The target is a helix-turn-helix protein from Eggerthellaceae, possibly a single domain of it. The site spans short helices and neighbouring loops, with exposed aromatic side chains flanked by arginines.

Target sequence: MREMTPTALSKYREARGMNRSDLARATGMQAGTIAWIETGRFVPYPSQLQKIADALDVDDPESLLAEIHEMQATS

Starting antibody Fv: VH: QVQLVQSGAEVKKPGASVKVSCKGSGYDFAFVFIHWVRQAPGQRLEWIGEILPYFGDTKYNQKFKGRVTLTVDISASTAYMELSSLRSEDTAVYYCARRDRNPNLEIWGQGTLVTVSS VL: DVVMTQSPLSLPVTPGEPASISCRSSQSLIVSSYRNALNWYLQKPGQSPQLLIYGASNRFSGVPDRFSGSGSGTDFTLKISRVEAEDVGVYYCMQHYDLPLTFGQGTKVEIK

Predicted structure:
Amino acid sequence: MREMTPTALSKYREARGMNRSDLARATGMQAGTIAWIETGRFVPYPSQLQKIADALDVDDPESLLAEIHEMQATS
Amino acid sequence: QVQLVQSGAEVKKPGASVKVSCKGSGYDFAFVFIHWVRQAPGQRLEWIGEILPYFGDTKYNQKFKGRVTLTVDISASTAYMELSSLRSEDTAVYYCARRDRNPNLEIWGQGTLVTVSS
Amino acid sequence: DVVMTQSPLSLPVTPGEPASISCRSSQSLIVSSYRNALNWYLQKPGQSPQLLIYGASNRFSGVPDRFSGSGSGTDFTLKISRVEAEDVGVYYCMQHYDLPLTFGQGTKVEIK
């Protein structure tokens, strides 16, 4: 029912210099699952989101799920 | 139009195994988590586990770990739950349910009664 | 495991009167200031469970507005403003904060 909207997770991960496989290993998740959280296909359980936030040194786990809209693209 | 249709009732003896099927239709089966939940007579709902068909990624309730195996056949759009070493307390209705993007169990199968008796 | 505790376990009601069901969790279910990992389900006699409320307070599609959910953290309430005959069944709260998913004991609502 909701259209997929990319999440900020990719930006936080890239800011740490991590690829999806790096984050997957750090959190015990599959790299494909990380990709689908980044594209908005899946919302992780809050306990899983906390593991991701810890791996990325992010204080507010919900920040990782913030929607990224194409109108906000900058160069 | 989204449906989950489960296999029929089973009667098993203690020590046997049972494999319940759950066929999904009306959606993109590979990309949606399937959960399994059971309900013994007069008891609360009890979560068994989940599987994401595309990766085969599973999580199990520790209560059942070692006795339950979740699998899928993506080409048949069917999920399976196999429970081994059956005991009388495993007598229950077994449900499959799916979530979509959010962790809400929105669509449930009709349930499969498994009876374990001598 | 997160323990979910419901009260009452049995709730006989007169049609047209309100009903209220309480659910408590052994830990906070807060995900954000606006979201709690708490759902409500109804299992009518002989049927599969059906989702009523998600995120503690959001009615699922097709659920009548006489059903409402409230609460946050560890204490949650489901209210039926005017019970109808079709509302009989067992109501369950479920947490999805952490695995395993866990349900309350259920509250059996029946016409007296």

Binder residues are marked VH or VL, and unmarked residues are the target's. Numbering is sequential along each chain. In the starting model, the first two VH loops covered W36 and F42, the third ran alongside G40 to V43, and both chains surrounded Y45. VL also reached P46, S47 and E62.

All structures and outcomes here were computed, by comparing predicted interfaces, and none was measured. Each mutant was built on the best design so far and compared with it, and its mutations were kept only where stated.

## Mutant 1: VH 101 and VL 31

Changing R to G at VH position 101 and V to K at VL position 31 was predicted to weaken binding. VH R101 had lain against R41 and F42 and hydrogen-bonded to the backbone of G40 and V43, while VL V31 touched P46. The mutant could not be placed reliably. Glycine may have loosened the loop, and lysine may have suited the nonpolar proline poorly.

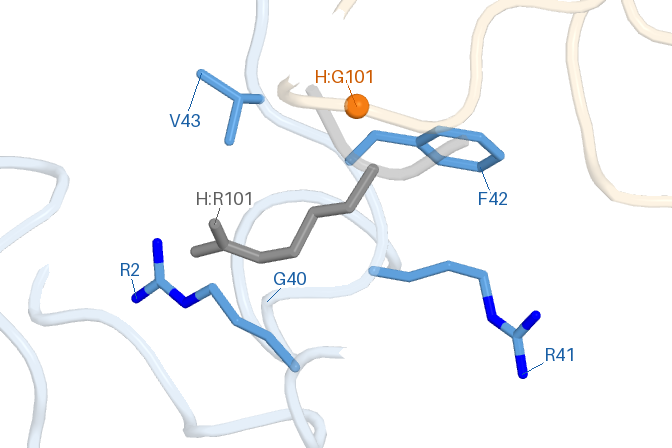
R to G at VH 101, overlaid on the earlier pose near G40 to V43, with the old side chain gray, the new residue orange and the target blue. The close-ups each come from a single predicted structure, whose polar contacts are dashed; some don't hold up in repeat predictions, and the text doesn't count them.

## Mutant 2: VH 99 and VL 32

The mutant with R to F at VH position 99 and S to G at VL position 32 was predicted to bind more weakly. VH R99 had donated a hydrogen bond to the V43 backbone, and VL S32 had touched E62. The new pose was uncertain, but a phenylalanine side chain cannot supply that bond.

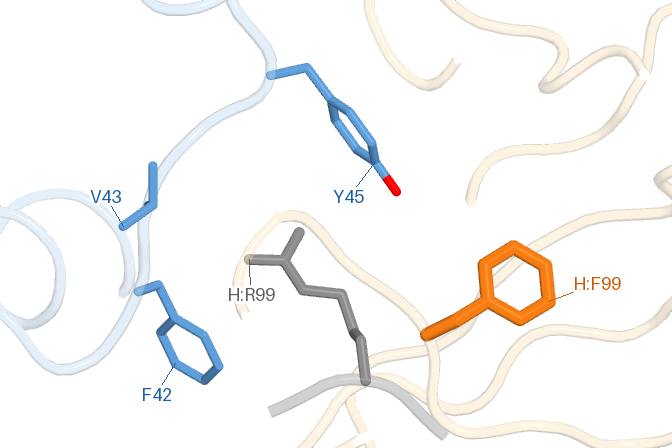
R to F at VH 99, overlaid on the earlier pose beside F42, V43 and Y45.

## Mutant 3: VH 31 and 33

With F to E at position 31 and F to I at position 33 of VH, the design was predicted to bind far more tightly. VH F31 had rested against W36 and R41, whereas glutamate formed a salt bridge with R41. VH I33 kept the contact with F42 and added W36. Elsewhere, VH L52 gained T33, VH D57 gained G32, and VH R99 gained F42. Charge pairing and a better fit of the smaller hydrophobe may both have contributed. Both mutations were carried forward.

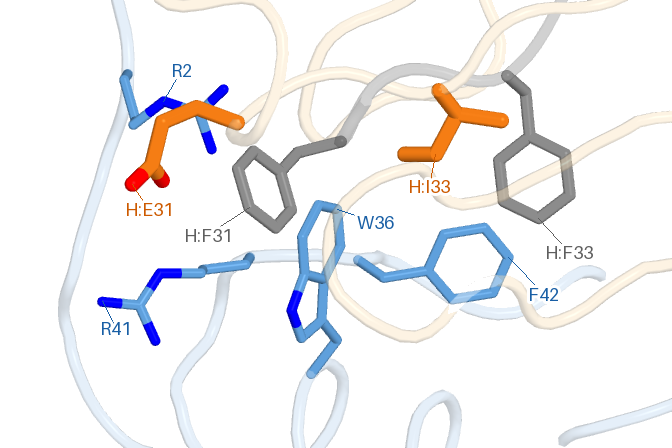
F to E at VH 31 and F to I at VH 33, with R2, W36, R41 and F42.

## Mutant 4: VH 35 and 99

H to W at position 35 and R to D at position 99, both in VH, were expected to hurt greatly. VH H35 had only grazed Y45, but VH R99 had contacted F42 and hydrogen-bonded to Y45 and the V43 backbone. No dependable pose emerged. A short, negative aspartate probably could not replace arginine's reach or its hydrogen bond donors.

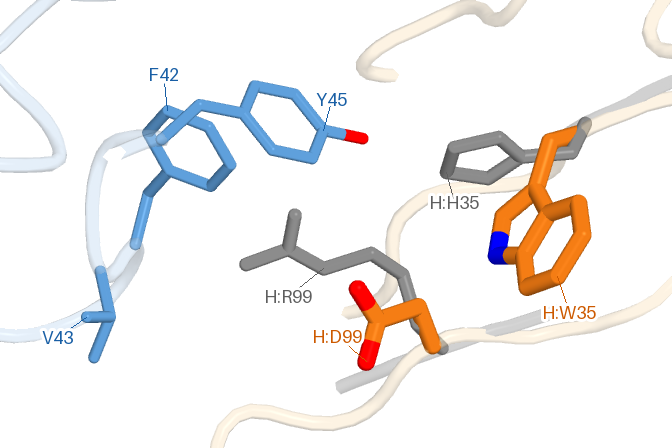
R to D at VH 99 and H to W at VH 35, with F42, V43 and Y45.

## Mutant 5: VH 35 and VL 101

Combining H to V at VH position 35 with L to M at VL position 101 gave far weaker predicted binding. VH V35 lost histidine's faint contact with Y45, while VL M101 touched that ring as leucine had. VH D100 gained a salt bridge with R2, but VL Y97 lost a backbone hydrogen bond to S47. These modest changes did not clearly explain so large a drop.

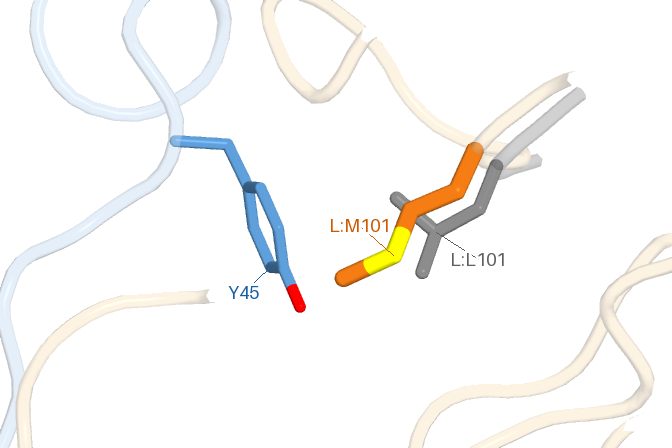
L to M at VL 101, beside Y45.

## Mutant 6: VH 103 and VL 96

P to Y at VH position 103 and H to L at VL position 96 were together expected to hurt badly. Both original residues had bordered Y45, and the mutant's placement was unreliable. A bulky ring in place of proline could have crowded this pocket, and leucine could have matched it less well than the flat histidine.

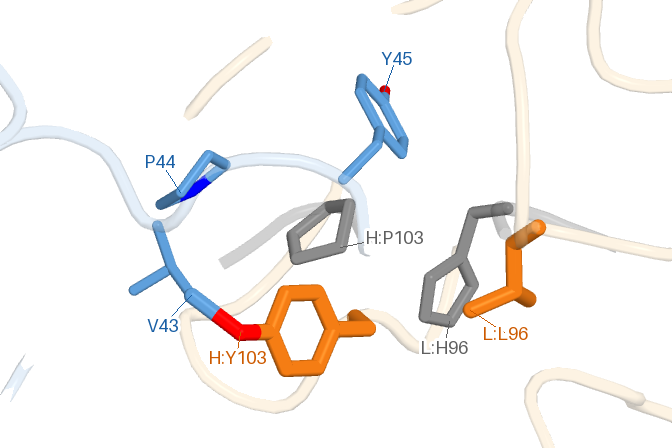
P to Y at VH 103 and H to L at VL 96, with V43, P44 and Y45.

## Mutant 7: VH 103 and VL 98

A mutant carrying P to R at VH position 103 and D to K at VL position 98 was predicted to bind far more weakly. VH P103 had sat against Y45, and VL D98 had hydrogen-bonded to S47. The new contacts could not be trusted, though long, positive side chains plausibly disturbed both interactions.

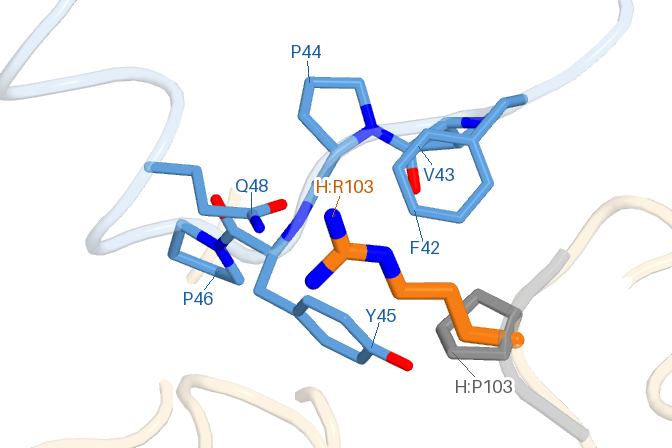
P to R at VH 103, overlaid on the earlier pose near F42 to P46 and Q48.

## Mutant 8: VH 101 and 103

In VH, R to K at position 101 with P to R at position 103 greatly weakened predicted binding. VH K101 kept the hydrogen bonds to G40 and V43 but lost contact with R41. VH R103 still met Y45, and added contact with P46 and a hydrogen bond to the P44 backbone. Those additions apparently could not offset losing proline's rigidity, the R41 contact, or both.

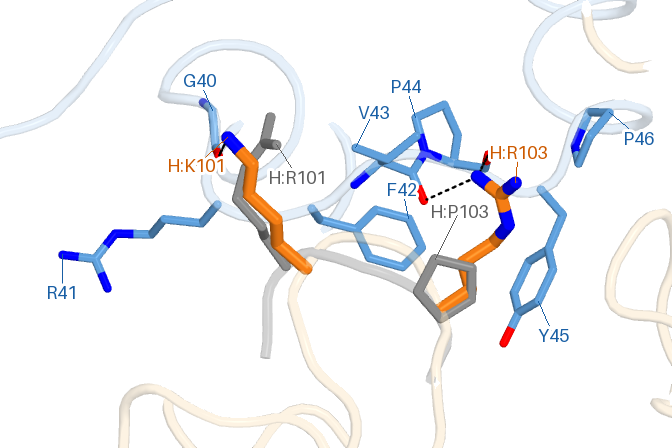
R to K at VH 101 and P to R at VH 103, along G40 to P46.

## Mutant 9: VH 55 and 99

The VH mutations F to K at position 55 and R to F at position 99 were expected to hurt severely. VH F55 had covered G32 and W36, where glycine's lack of a side chain lets a ring approach the helix closely. No convincing complex was obtained. Losing that cover, or the hydrogen bonds from VH R99 to V43 and Y45, could have been responsible.

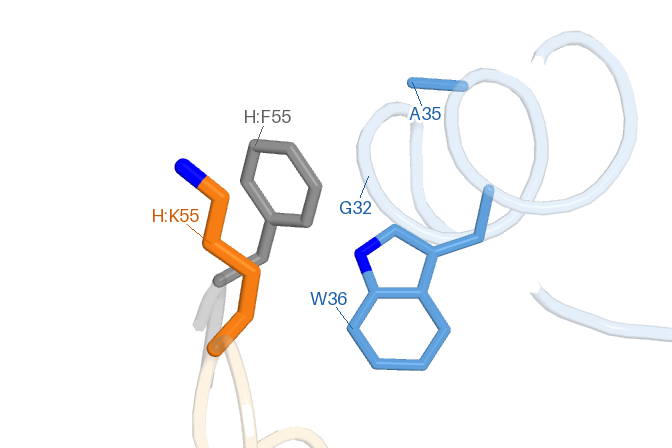
F to K at VH 55, with G32, A35 and W36.

## Mutant 10: VH 50 and 103

With E to W at position 50 and P to W at position 103 of VH, the Fv was predicted to bind much more weakly. Both original residues had touched Y45, and VH E50 had also hydrogen-bonded to it. The pose was unresolved, but the tryptophans probably overfilled the space around the tyrosine while removing a polar partner.

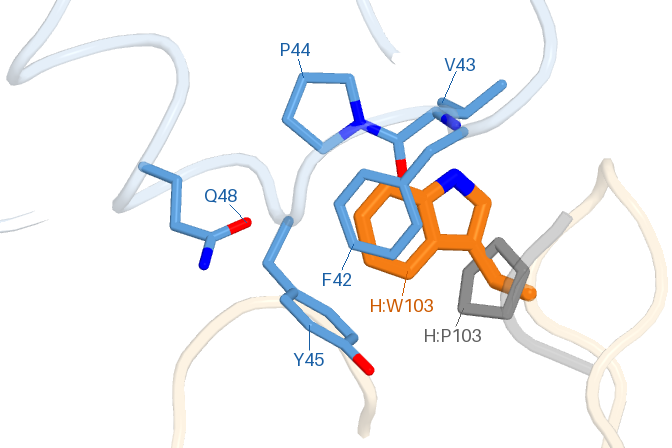
P to W at VH 103, overlaid on the earlier pose near F42 to Y45 and Q48.

## Mutant 11: VH 52 and VL 31

L to W at VH position 52, paired with V to I at VL position 31, was expected to hurt. VH W52 kept T33 and W36 and added F42, while VL I31 preserved the P46 contact. However, VH I33 lost W36, and VH D57 lost its G32 contact and its hydrogen bond to the T33 backbone. The larger ring may have gained its contact by displacing its neighbours.

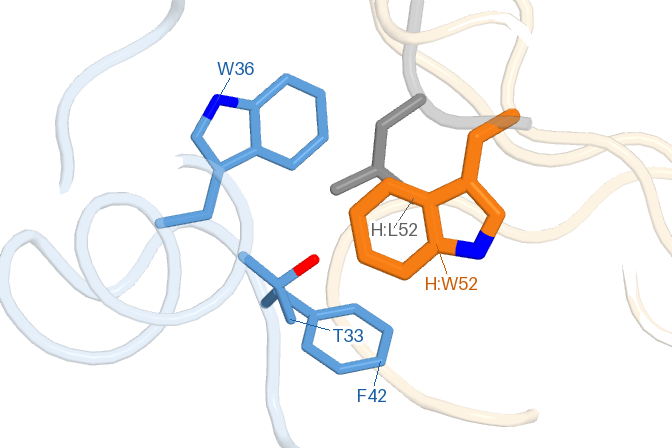
L to W at VH 52, with T33, W36 and F42.

## Mutant 12: VH 28 and VL 97

The mutant with D to T at VH position 28 and Y to W at VL position 97 was predicted to bind more tightly. Neither residue at VH 28 made lasting contact with the target. VL W97 retained the P46 contact and the backbone hydrogen bonds to S47, and also rested against S47. That extra surface may have helped, though an indirect effect of VH T28 could not be excluded. Both mutations were kept.

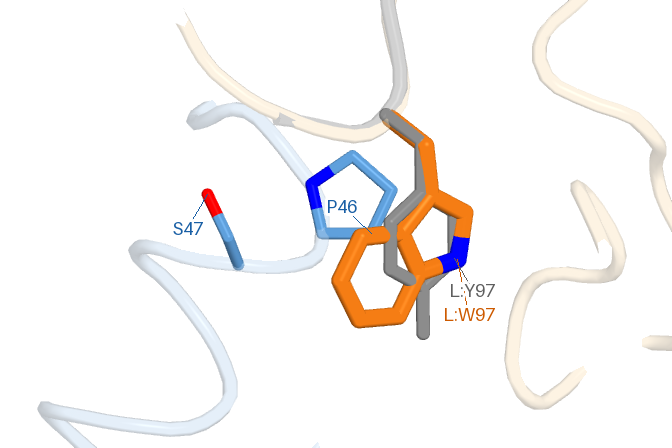
Y to W at VL 97, with P46 and S47.

## Mutant 13: VH 32 and 101

Changing V to Y at position 32 and R to K at position 101 in VH made predicted binding far weaker. VH V32 had brushed W36, whereas tyrosine brushed R2. VH K101 held the backbone pairing with V43 but leaned on V43 instead of R41. VH I33 lost contact with W36 as VH E31 gained it. Both mutants with this lysine lacked its R41 contact, suggesting a role for arginine, though neither isolated it.

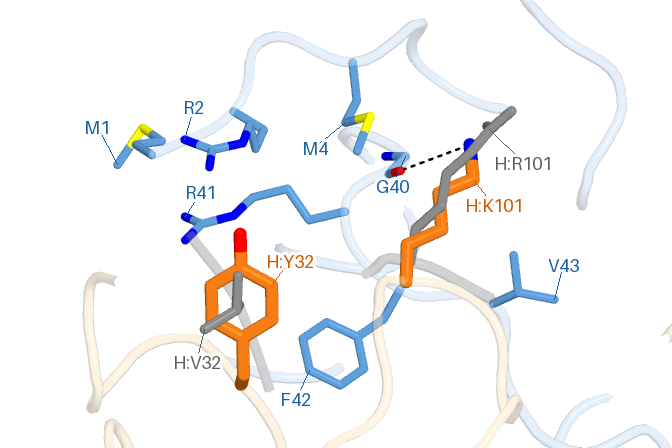
R to K at VH 101 and V to Y at VH 32, near R2 and G40 to V43.

## Mutant 14: VH 33 and 55

I to L at position 33 and F to M at position 55, both in VH, were expected to hurt greatly. VH L33 kept F42 and VH M55 touched G32 and T33, but both positions lost W36. Although VH E31 picked up W36, hydrogen bonds from VH D57 to T33 and VH R99 to Y45 disappeared. Both replacements were hydrophobic, so the likely problem was shape.

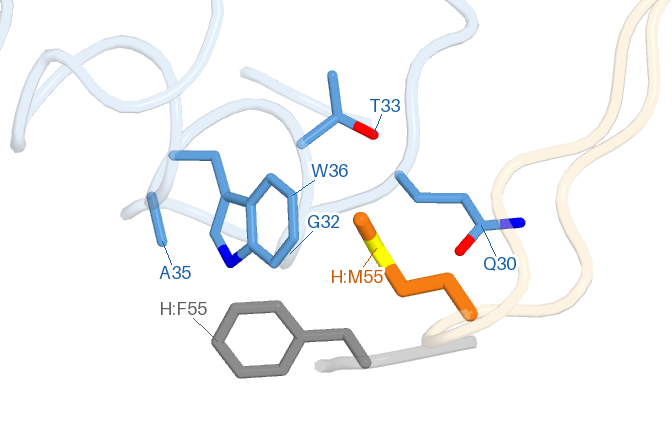
F to M at VH 55, with Q30, G32, T33, A35 and W36.

## Mutant 15: VH 35 and 100

With H to W at position 35 and D to M at position 100 of VH, the mutant was predicted to bind far more weakly. VH W35 turned a marginal contact with Y45 into a hydrogen bond, and neither residue at VH 100 steadily engaged the target. Yet VH R99 lost F42, and VH R101 lost both R41 and its backbone pairing with V43. Either mutation could have shifted the third VH loop.

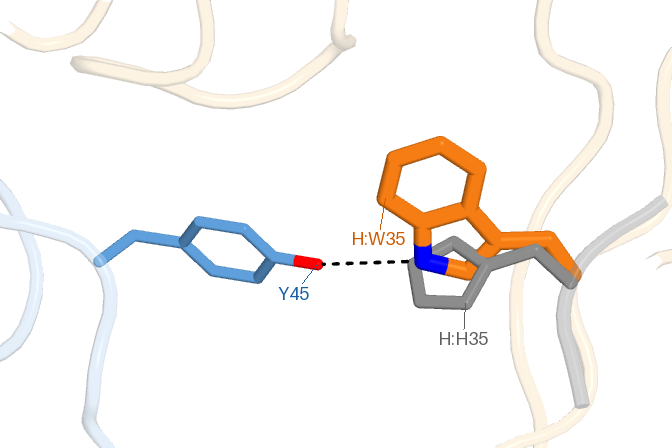
H to W at VH 35, beside Y45.

## Mutant 16: VH 59 and VL 97

K to S at VH position 59, together with W to F at VL position 97, was expected to help. VH S59 gave up lysine's hydrogen bond to the G28 backbone. VL F97 no longer rested against S47 but kept its backbone hydrogen bonds there and its P46 contact. Elsewhere, VH D100 formed a salt bridge with R2 and VH R101 reached M4. The mutated positions only lost contacts, so the benefit may have been indirect. Both mutations were retained.

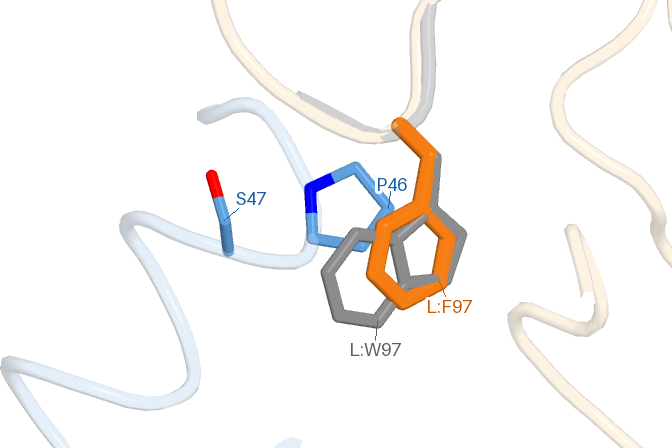
W to F at VL 97, with P46 and S47.

## What the predictions favored

Mutant 16 was the best overall, predicted to bind far more tightly than the start, with a confidently modelled interface.

Final sequence: VH: QVQLVQSGAEVKKPGASVKVSCKGSGYTFAEVIIHWVRQAPGQRLEWIGEILPYFGDTSYNQKFKGRVTLTVDISASTAYMELSSLRSEDTAVYYCARRDRNPNLEIWGQGTLVTVSS VL: DVVMTQSPLSLPVTPGEPASISCRSSQSLIVSSYRNALNWYLQKPGQSPQLLIYGASNRFSGVPDRFSGSGSGTDFTLKISRVEAEDVGVYYCMQHFDLPLTFGQGTKVEIK

It differed from the start by VH T28, E31, I33 and S59, and VL F97. In this model, VH E31 formed its salt bridge with R2 rather than R41.

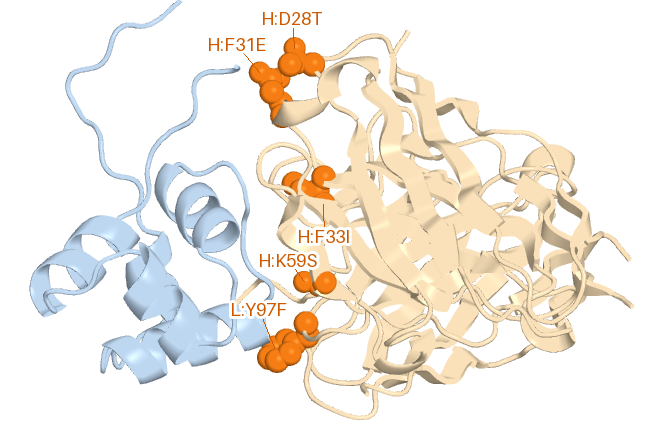
The final complex, with the target pale blue, the binder pale orange and side chains that differ from the start as orange spheres.

Because mutations came in pairs, preferences at single positions remain inferences. Over W36 and F42, the predictions favored closely fitted hydrophobes: isoleucine at VH 33, leucine at VH 52 and phenylalanine at VH 55. Near R2 and R41 they favored acidic side chains at VH 31 and 100, and along G40 to V43, arginines at VH 99 and 101 that hydrogen-bonded to the target backbone.

Y45 was best accommodated by VH E50 as a polar partner, with VH H35 and P103 and VL H96, L99 and L101 around it. At P46 and S47, the favored arrangement was an aromatic residue at VL 97, bonding through its backbone, beside aspartate at VL 98.

The predictions argued against adding bulk around Y45 or at VH 52, replacing VH R99, R101 or P103, and accepting a new contact at the expense of established ones nearby.